The starting design is a nanobody directed at an acylphosphatase from Bacteroidota. Both chains are numbered sequentially, with no antibody numbering scheme.

Target: MEHINITISGRVQGVWFRKYTQTQAIKLGIKGFVKNLPDGSVYAEAEAEQPILDRFIAWCYVGSPLSSVKEVKWEQGDVQHFSAFEIR

Starting nanobody: QVQLQESGGGLVQAGGSLRLSCAASGRTFSILLLGWFRQAPGKEREFVAAIARVIDVTKYVDSVKGRFTISRDNSKNTVYLEMNSLKPEDTAVYYCGASQSWRPDASRPSYYDYWGQGTQVTVSS

In silico complex, binder last:
Amino acid sequence: MEHINITISGRVQGVWFRKYTQTQAIKLGIKGFVKNLPDGSVYAEAEAEQPILDRFIAWCYVGSPLSSVKEVKWEQGDVQHFSAFEIR
Amino acid sequence: QVQLQESGGGLVQAGGSLRLSCAASGRTFSILLLGWFRQAPGKEREFVAAIARVIDVTKYVDSVKGRFTISRDNSKNTVYLEMNSLKPEDTAVYYCGASQSWRPDASRPSYYDYWGQGTQVTVSS
């Protein structure tokens, strides 16, 4: 079980990014949350086993259909034991 | 922290081949992008090739396309640069770089958070 903090930059707000992220996370069995930041980026925290998190990170390179992802950055964090994957 | 160690450099005749290795250690899970750069005396560090860790995506500078191949072995936390048809112009110190960020454009040295100490490649005519 690992925890990652991800920031996704580019044209990623106003393009349904958070909804697509939640759908992908549920499909993979990932718990956490996703939200928009004031600087125009999308921020997520995700918890799962490392191979599942790598698949989630790979999805973030593509993003939602109307998005244009320019950077994906992540850091390891402490496990919080989220019970669902929420949009905040 | 991440540590990077290059190896495999040396002296080779023009037209020859070398294989460089970059072994990563430490918090390697955090690496999303690895790249090779090179620097000749009196010149700035130049992008050569890059590879993503979590997807099978590679990038090359035009001058090495068809001659150089970047690859990775995740079980060994190692990235390779296979260099064929070497030219005197390829003479440089080759550096391995690693980034905790992924970007479609991998070519800028400022995108990389960690660097190795370099390995010398010398191509004689």
């Amino acid at each position: 079980m690992e925890h990652i903090n991800i920031t996704i930059s580019g044209r990623v707000q106003g393009v349904w990014f958070r909804k697509y992220t939640q759908t992908q996370a549920i499909k993979l069995g990932i718990k956490g949350f996703v939200k928009n930041l004031p600087d125009g980026s999308v921020y997520a925290e995700a918890e799962a086993e490392q191979p599942i998190l790598d698949r989630f990170i790979a999805w973030c390179y593509v993003g939602s259909p109307l998005s244009s992802v320019k950077e994906v950055k992540w850091e390891q964090g402490d496990v919080q034991h989220f019970s669902a994957f929420e949009i905040r | 922290q991440v540590q990077l160690q290059e190896s495999g450099g040396g002296l080779v005749q023009a037209g020859g081949s070398l294989r460089l290795s970059c072994a990563a250690s430490g918090r390697t899970f955090s690496i999303l992008l690895l790249g090779w750069f090179r620097q000749a005396p009196g010149k700035e560090r130049e992008f050569v090739a890059a590879i993503a860790r979590v997807i099978d995506v590679t990038k090359y500078v035009d001058s090495v396309k068809g001659r150089f191949t970047i690859s990775r072995d995740n079980s060994k936390n190692t990235v390779y640069l296979e260099m064929n048809s070497l030219k005197p112009e390829d003479t440089a110190v080759y550096y391995c770089g690693a980034s905790q960020s992924w970007r479609p454009d991998a070519s800028r040295p400022s995108y990389y958070d960690y660097w190795g100490q370099g390995t010398q490649v010398t191509v004689s005519s």

All structures and binding effects described here are computed, not measured. The nanobody sits across a target helix bearing D54, I57, A58 and Y61 and a strand running from V69 to W74. In CDR1, F29, S30 and L32 gather around the target's W74, and R27 hydrogen-bonds to its Q76. In CDR2, V54 and I55 rest on the helix, while R53 pairs with the target's D54. CDR3 follows the strand with S101, W102, R103 and P104. Every substitution is made in the nanobody, and each candidate is built on and compared with the current lead, initially this design.

The L32W/S101G variant is predicted to bind the target far worse. In the lead, L32 lies against the target's I57, V72 and W74, and S101 hydrogen-bonds to its E71. The candidate has no reliable pose. Tryptophan adds bulk and glycine removes a hydroxyl, but their effects cannot be separated.

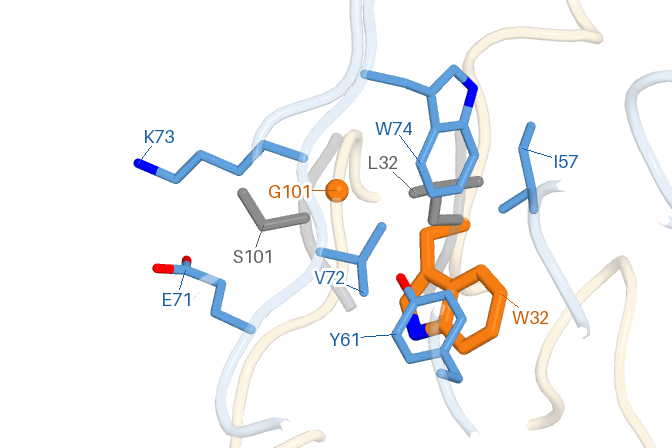
L32W/S101G near the target's I57, E71, V72 and W74, with old side chains in gray, new ones in orange and target residues in blue. Here and below, any dashes link polar atoms that lie close in one sampled model; some don't hold up in repeat predictions, and the text doesn't count them.

F29->R in CDR1 produces tighter predicted binding. The phenylalanine touches the target's I4, Q50 and W74; the arginine stays against Q50 and forms a salt bridge with E2, while the binder's S30 leaves W74. A long, positive side chain plausibly suits this partly polar patch. This candidate becomes the current lead.

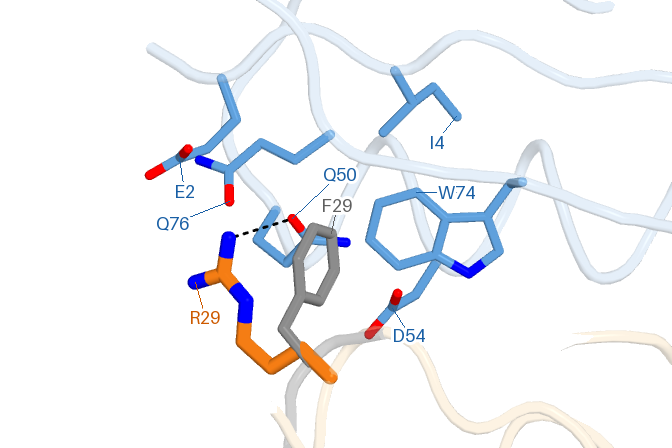
F29->R with the target's E2, I4, Q50 and W74.

Modeling suggests that, upon Q100->L in CDR3, the binder loses much of its affinity. Glutamine and leucine alike only graze the target's V72, K73 and W74, so the contacts do not explain the drop.

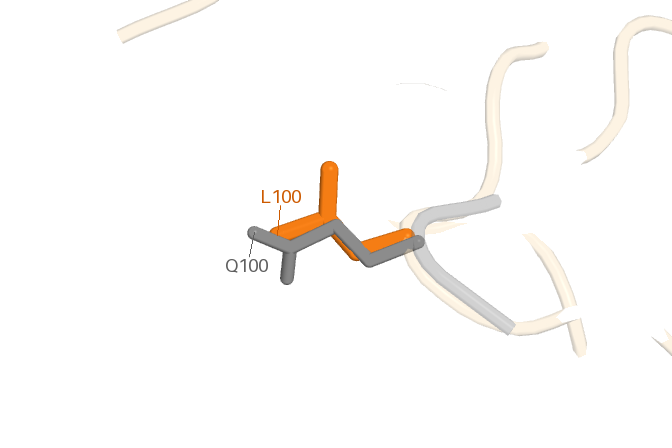
Q100->L, with no target residue near enough to show.

The V54->L/Q100->L variant is predicted to bind better. On the target helix, V54 touches D54, A58 and Y61, whereas the longer leucine touches D54 and I57. L100 remains peripheral. The binder's R29 gains contact with the target's W74, but L32 leaves V72, I55 leaves A58, and the R53 salt bridge disappears. Since Q100->L alone fares badly, L54 appears to be what makes the difference, at least alongside L100. Both substitutions pass into the current lead.

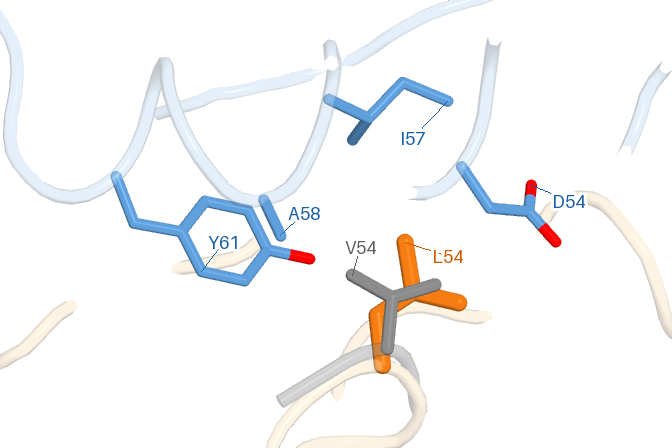
V54->L with the target's D54, I57, A58 and Y61.

L32->I gives much looser predicted binding. The leucine rests on the target's I57 and W74, and its isomer yields no dependable pose. The two are equally large and similarly hydrophobic, which suggests that shape matters here: isoleucine branches closer to the backbone.

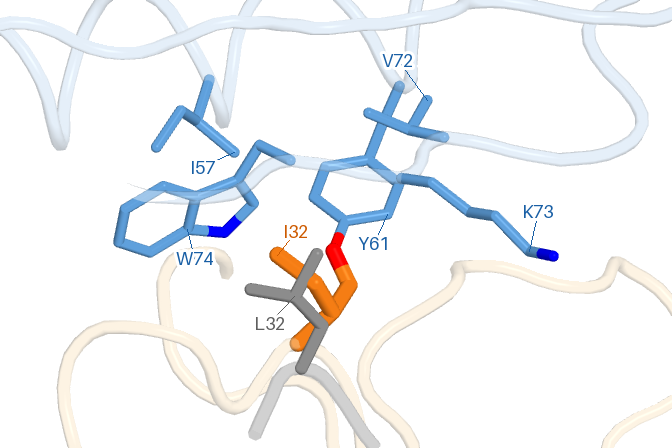
L32->I with the target's I57, V72 and W74.

Upon L100->F, the modeled binder loses affinity. The ring, like the leucine, merely brushes the target's V72, K73 and W74, so the added bulk brings no real packing. Elsewhere, the binder's R29 loses a hydrogen bond to Q50 and its contact with W74, although neither need be the cause.

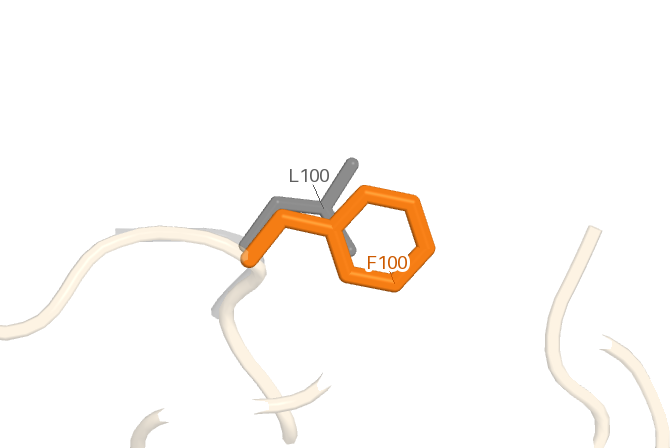
L100->F, with no target residue in range.

The R103->K variant is expected to bind the target worse. Both residues lie against the target's E71 and form a salt bridge with it, so the contacts show no difference. Arginine's flat guanidinium group may simply engage a carboxylate better than lysine's amine does.

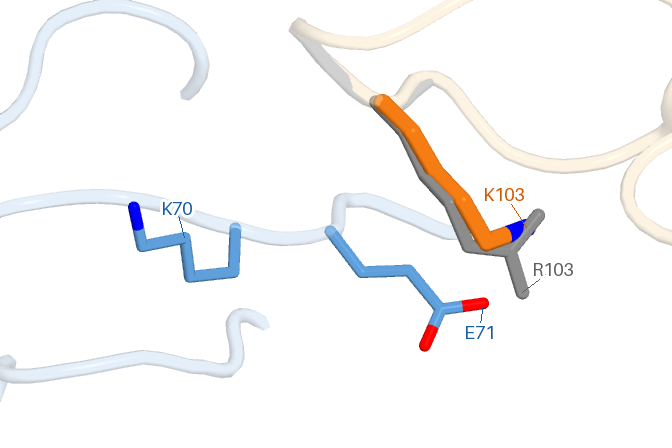
R103->K with the target's K70 and E71.

L32->I/L54->Y, compared with the current lead, produces far looser predicted binding. The lead's two leucines share the target's I57, with L32 also on W74 and L54 on D54. The candidate cannot be placed with confidence. L32->I has this effect alone, so little can be learned about the tyrosine.

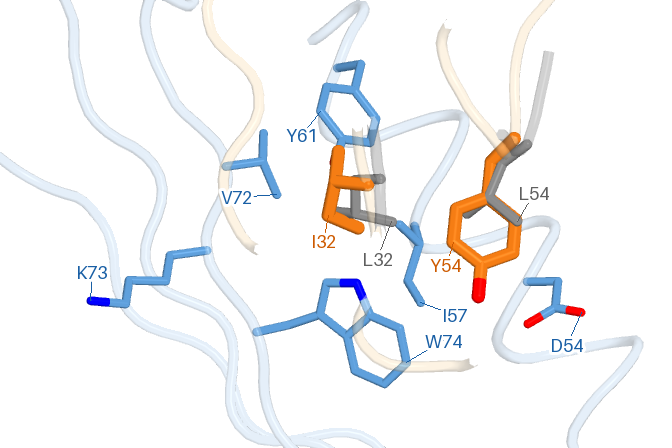
L32->I/L54->Y with the target's D54, I57, Y61 and W74.

Modeling suggests that R29->E costs the binder much of its affinity. In the current lead, R29 hydrogen-bonds to the target's Q50 and lies against Q50 and W74; glutamate keeps only a glancing contact with W74. It is shorter and puts a negative charge near the target's E2. Repulsion there would fit the order of preference seen at this position: positive, then neutral, then negative.

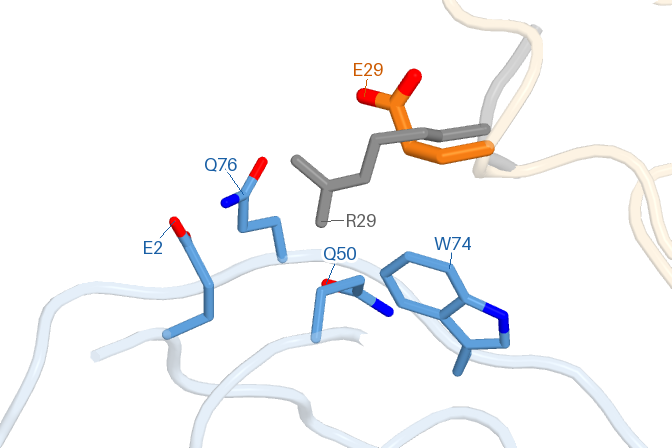
R29->E with the target's E2, Q50 and W74.

The L32->F/I55->K variant is predicted to bind far worse. L32 on the target's I57 and W74 and I55 on its Y61 are both nonpolar contacts, and no credible pose emerges once they are replaced. Either the ring or the new charge could be responsible.

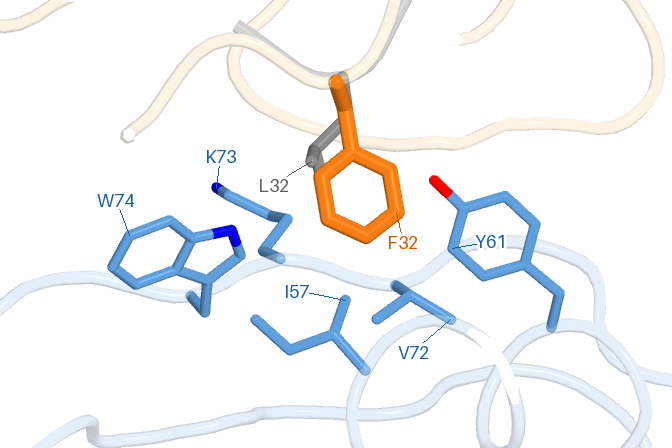
L32->F with the target's I57, Y61 and W74.

P104->V in CDR3 produces roughly equivalent predicted binding. Valine keeps the proline's packing on the target's K70 and adds a backbone-to-backbone hydrogen bond with it, which is plausible because valine has the amide hydrogen that proline lacks. The bond brings no clear gain, perhaps because the loop also loses rigidity. The lead keeps P104.

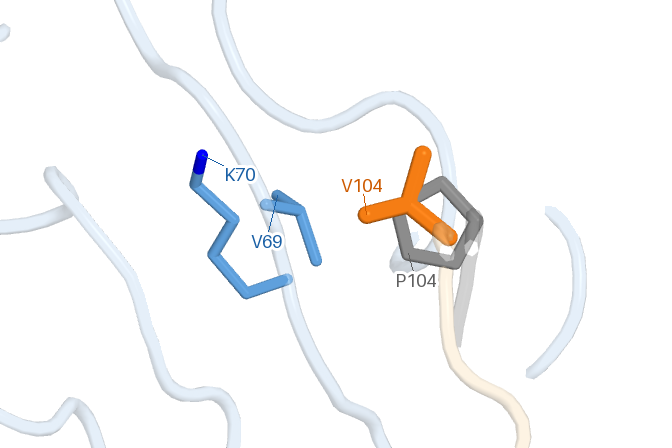
P104->V with the target's V69 and K70.

Upon S101->E, the binder's computed affinity falls sharply. The small serine sits against the target's E71 and hydrogen-bonds to it, whereas the glutamate candidate has no trustworthy pose. A larger, negative side chain next to another carboxylate probably brings both crowding and repulsion.

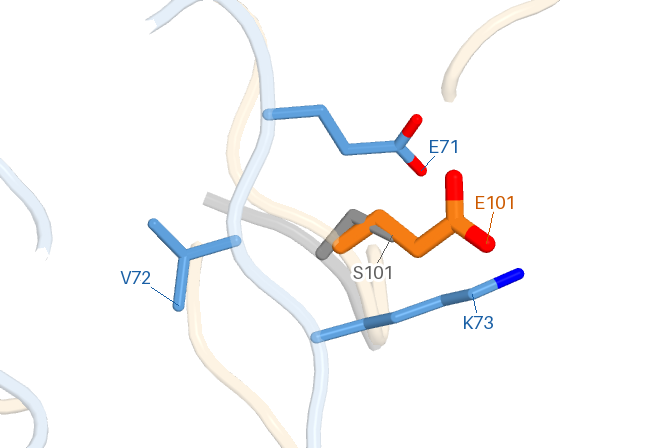
S101->E, laid onto the earlier design's pose, with the target's E71, V72 and K73.

The R103->W variant is predicted to bind worse. Tryptophan still lies against the target's E71 but cannot form the salt bridge. Its broad ring may preserve some of the benefit of arginine's packing without replacing the charge.

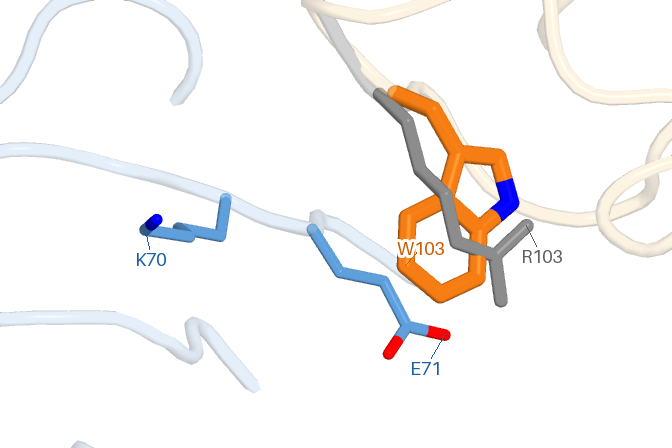
R103->W with the target's K70 and E71.

R103->N produces much looser modeled binding. The short, neutral asparagine gives up both the packing and the salt bridge with the target's E71, and hydrogen-bonds to the backbone of K70 instead. The binder's L32 picks up a backbone hydrogen bond to Y61 and packing on Y61 and V72, but these do not compensate. The milder losses with lysine and tryptophan suggest that position 103 needs enough reach to cover E71.

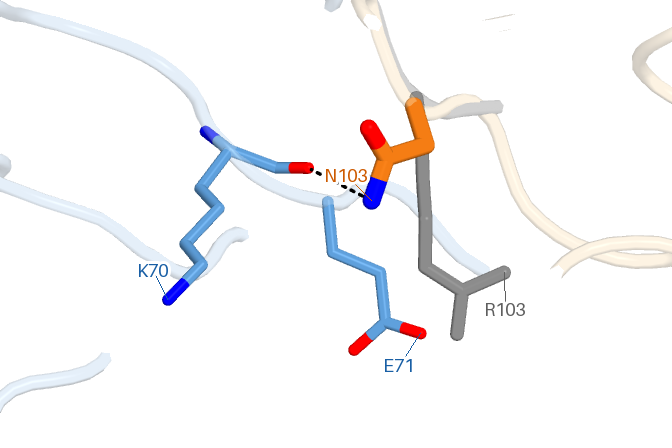
R103->N with the target's K70 and E71.

Modeling suggests that, upon L32->Y/P104->D, the binder loses a great deal of affinity. L32 ordinarily rests on the target's I57 and W74, and P104 on its K70. Aspartate might seem a natural partner for that lysine, but the candidate has no reliable pose, and its effect cannot be told apart from that of another change to the sensitive L32.

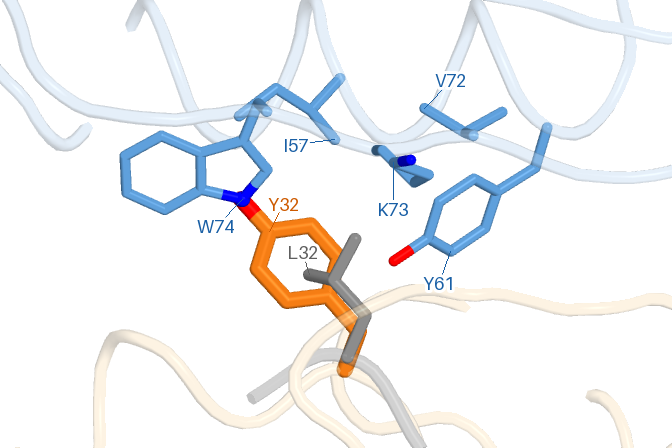
L32->Y with the target's I57, Y61 and W74.

The W102->K variant is expected to bind far worse. W102 lies against the target's Y61 and V72, bridging helix and strand, and its backbone hydrogen-bonds to that of V72. With lysine, the pose becomes uncertain. Although lysine could make the same backbone bond, its flexible, charged side chain is probably a poor replacement for the indole on this nonpolar surface.

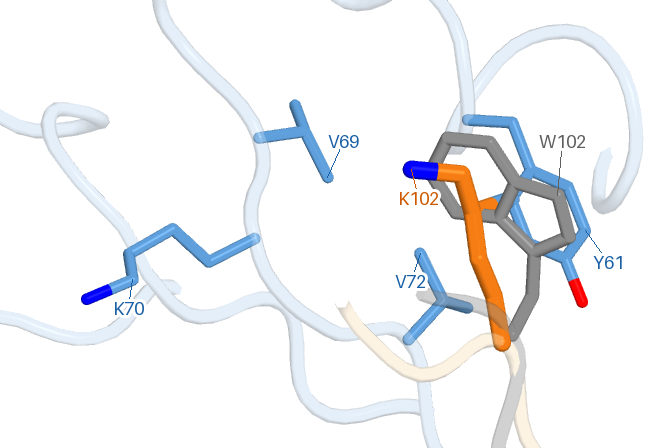
W102->K with the target's Y61, V69, K70 and V72.

A52->P in CDR2 produces much tighter predicted binding. Neither residue has a stable contact with the target, and the binder's R29 even loses its hydrogen bond to Q50 and its packing on W74. The contacts therefore do not explain the gain. Proline restricts the backbone and may hold the loop carrying L54 and I55 in a suitable shape. This candidate becomes the current lead.

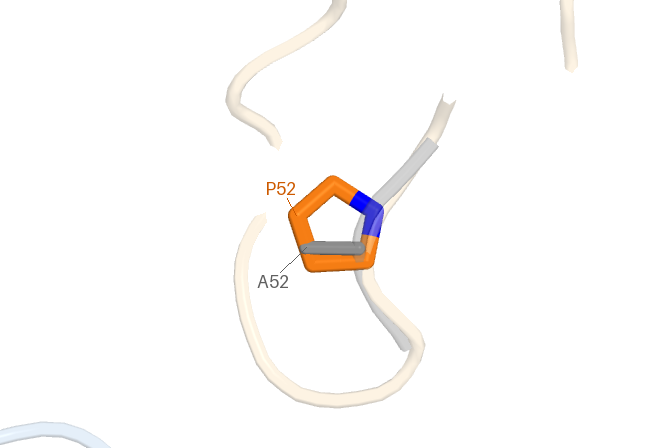
A52->P, with no target residue close enough to be drawn.

Upon L32->F, the modeled binder loses much of its affinity. In this lead, L32 rests only on the target's W74, yet phenylalanine again leaves no convincing pose, this time with no second substitution to share the blame. The site seems to fit leucine's shape specifically.

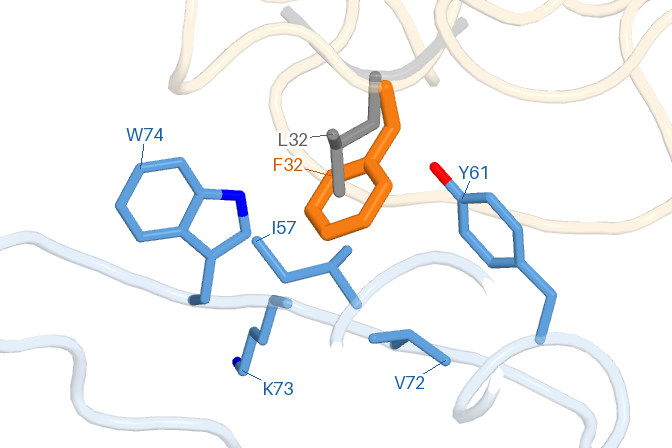
L32->F with the target's I57, V72 and W74.

The best design carries F29->R/A52->P/V54->L/Q100->L. It is predicted to bind far better than the starting nanobody, and its interface is modeled with confidence.

Final nanobody: QVQLQESGGGLVQAGGSLRLSCAASGRTRSILLLGWFRQAPGKEREFVAAIPRLIDVTKYVDSVKGRFTISRDNSKNTVYLEMNSLKPEDTAVYYCGASLSWRPDASRPSYYDYWGQGTQVTVSS

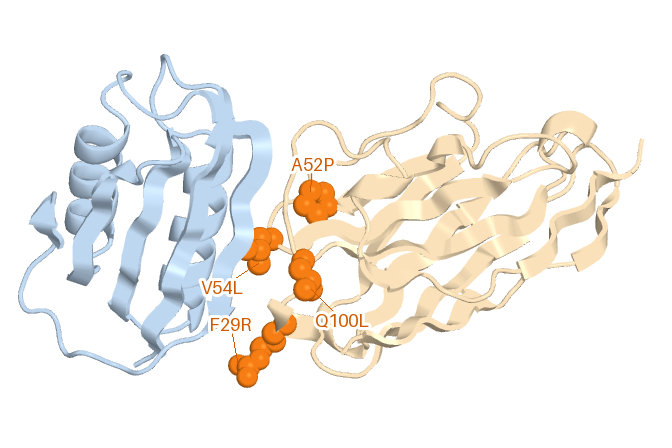
The final complex, with the target in pale blue, the binder in pale orange and side chains that differ from the start as orange spheres.

For this target, the predictions favor a binder that pairs polar groups with the strand's E71 and lays nonpolar side chains on the helix and on W74. In CDR3, that means a small hydrogen-bonding serine at 101 and an arginine at 103, both on the target's E71, with a tryptophan at 102 covering Y61 and bonding backbone to backbone with V72. Proline or valine serves at 104, against K70. The nonpolar side is carried by the binder's L32 on W74, L54 on the target's D54 and I57, and I55 on Y61, although I55 is never varied alone.

The predictions also favor proline at binder position 52 and arginine at 29, though neither has a steady contact in the final interface. Leucine at 100 is supported only together with L54. They weigh against isoleucine or an aromatic ring at 32, glutamate at 29 or 101, phenylalanine at 100, lysine at 102, and each replacement tried for R103, above all the short, neutral asparagine.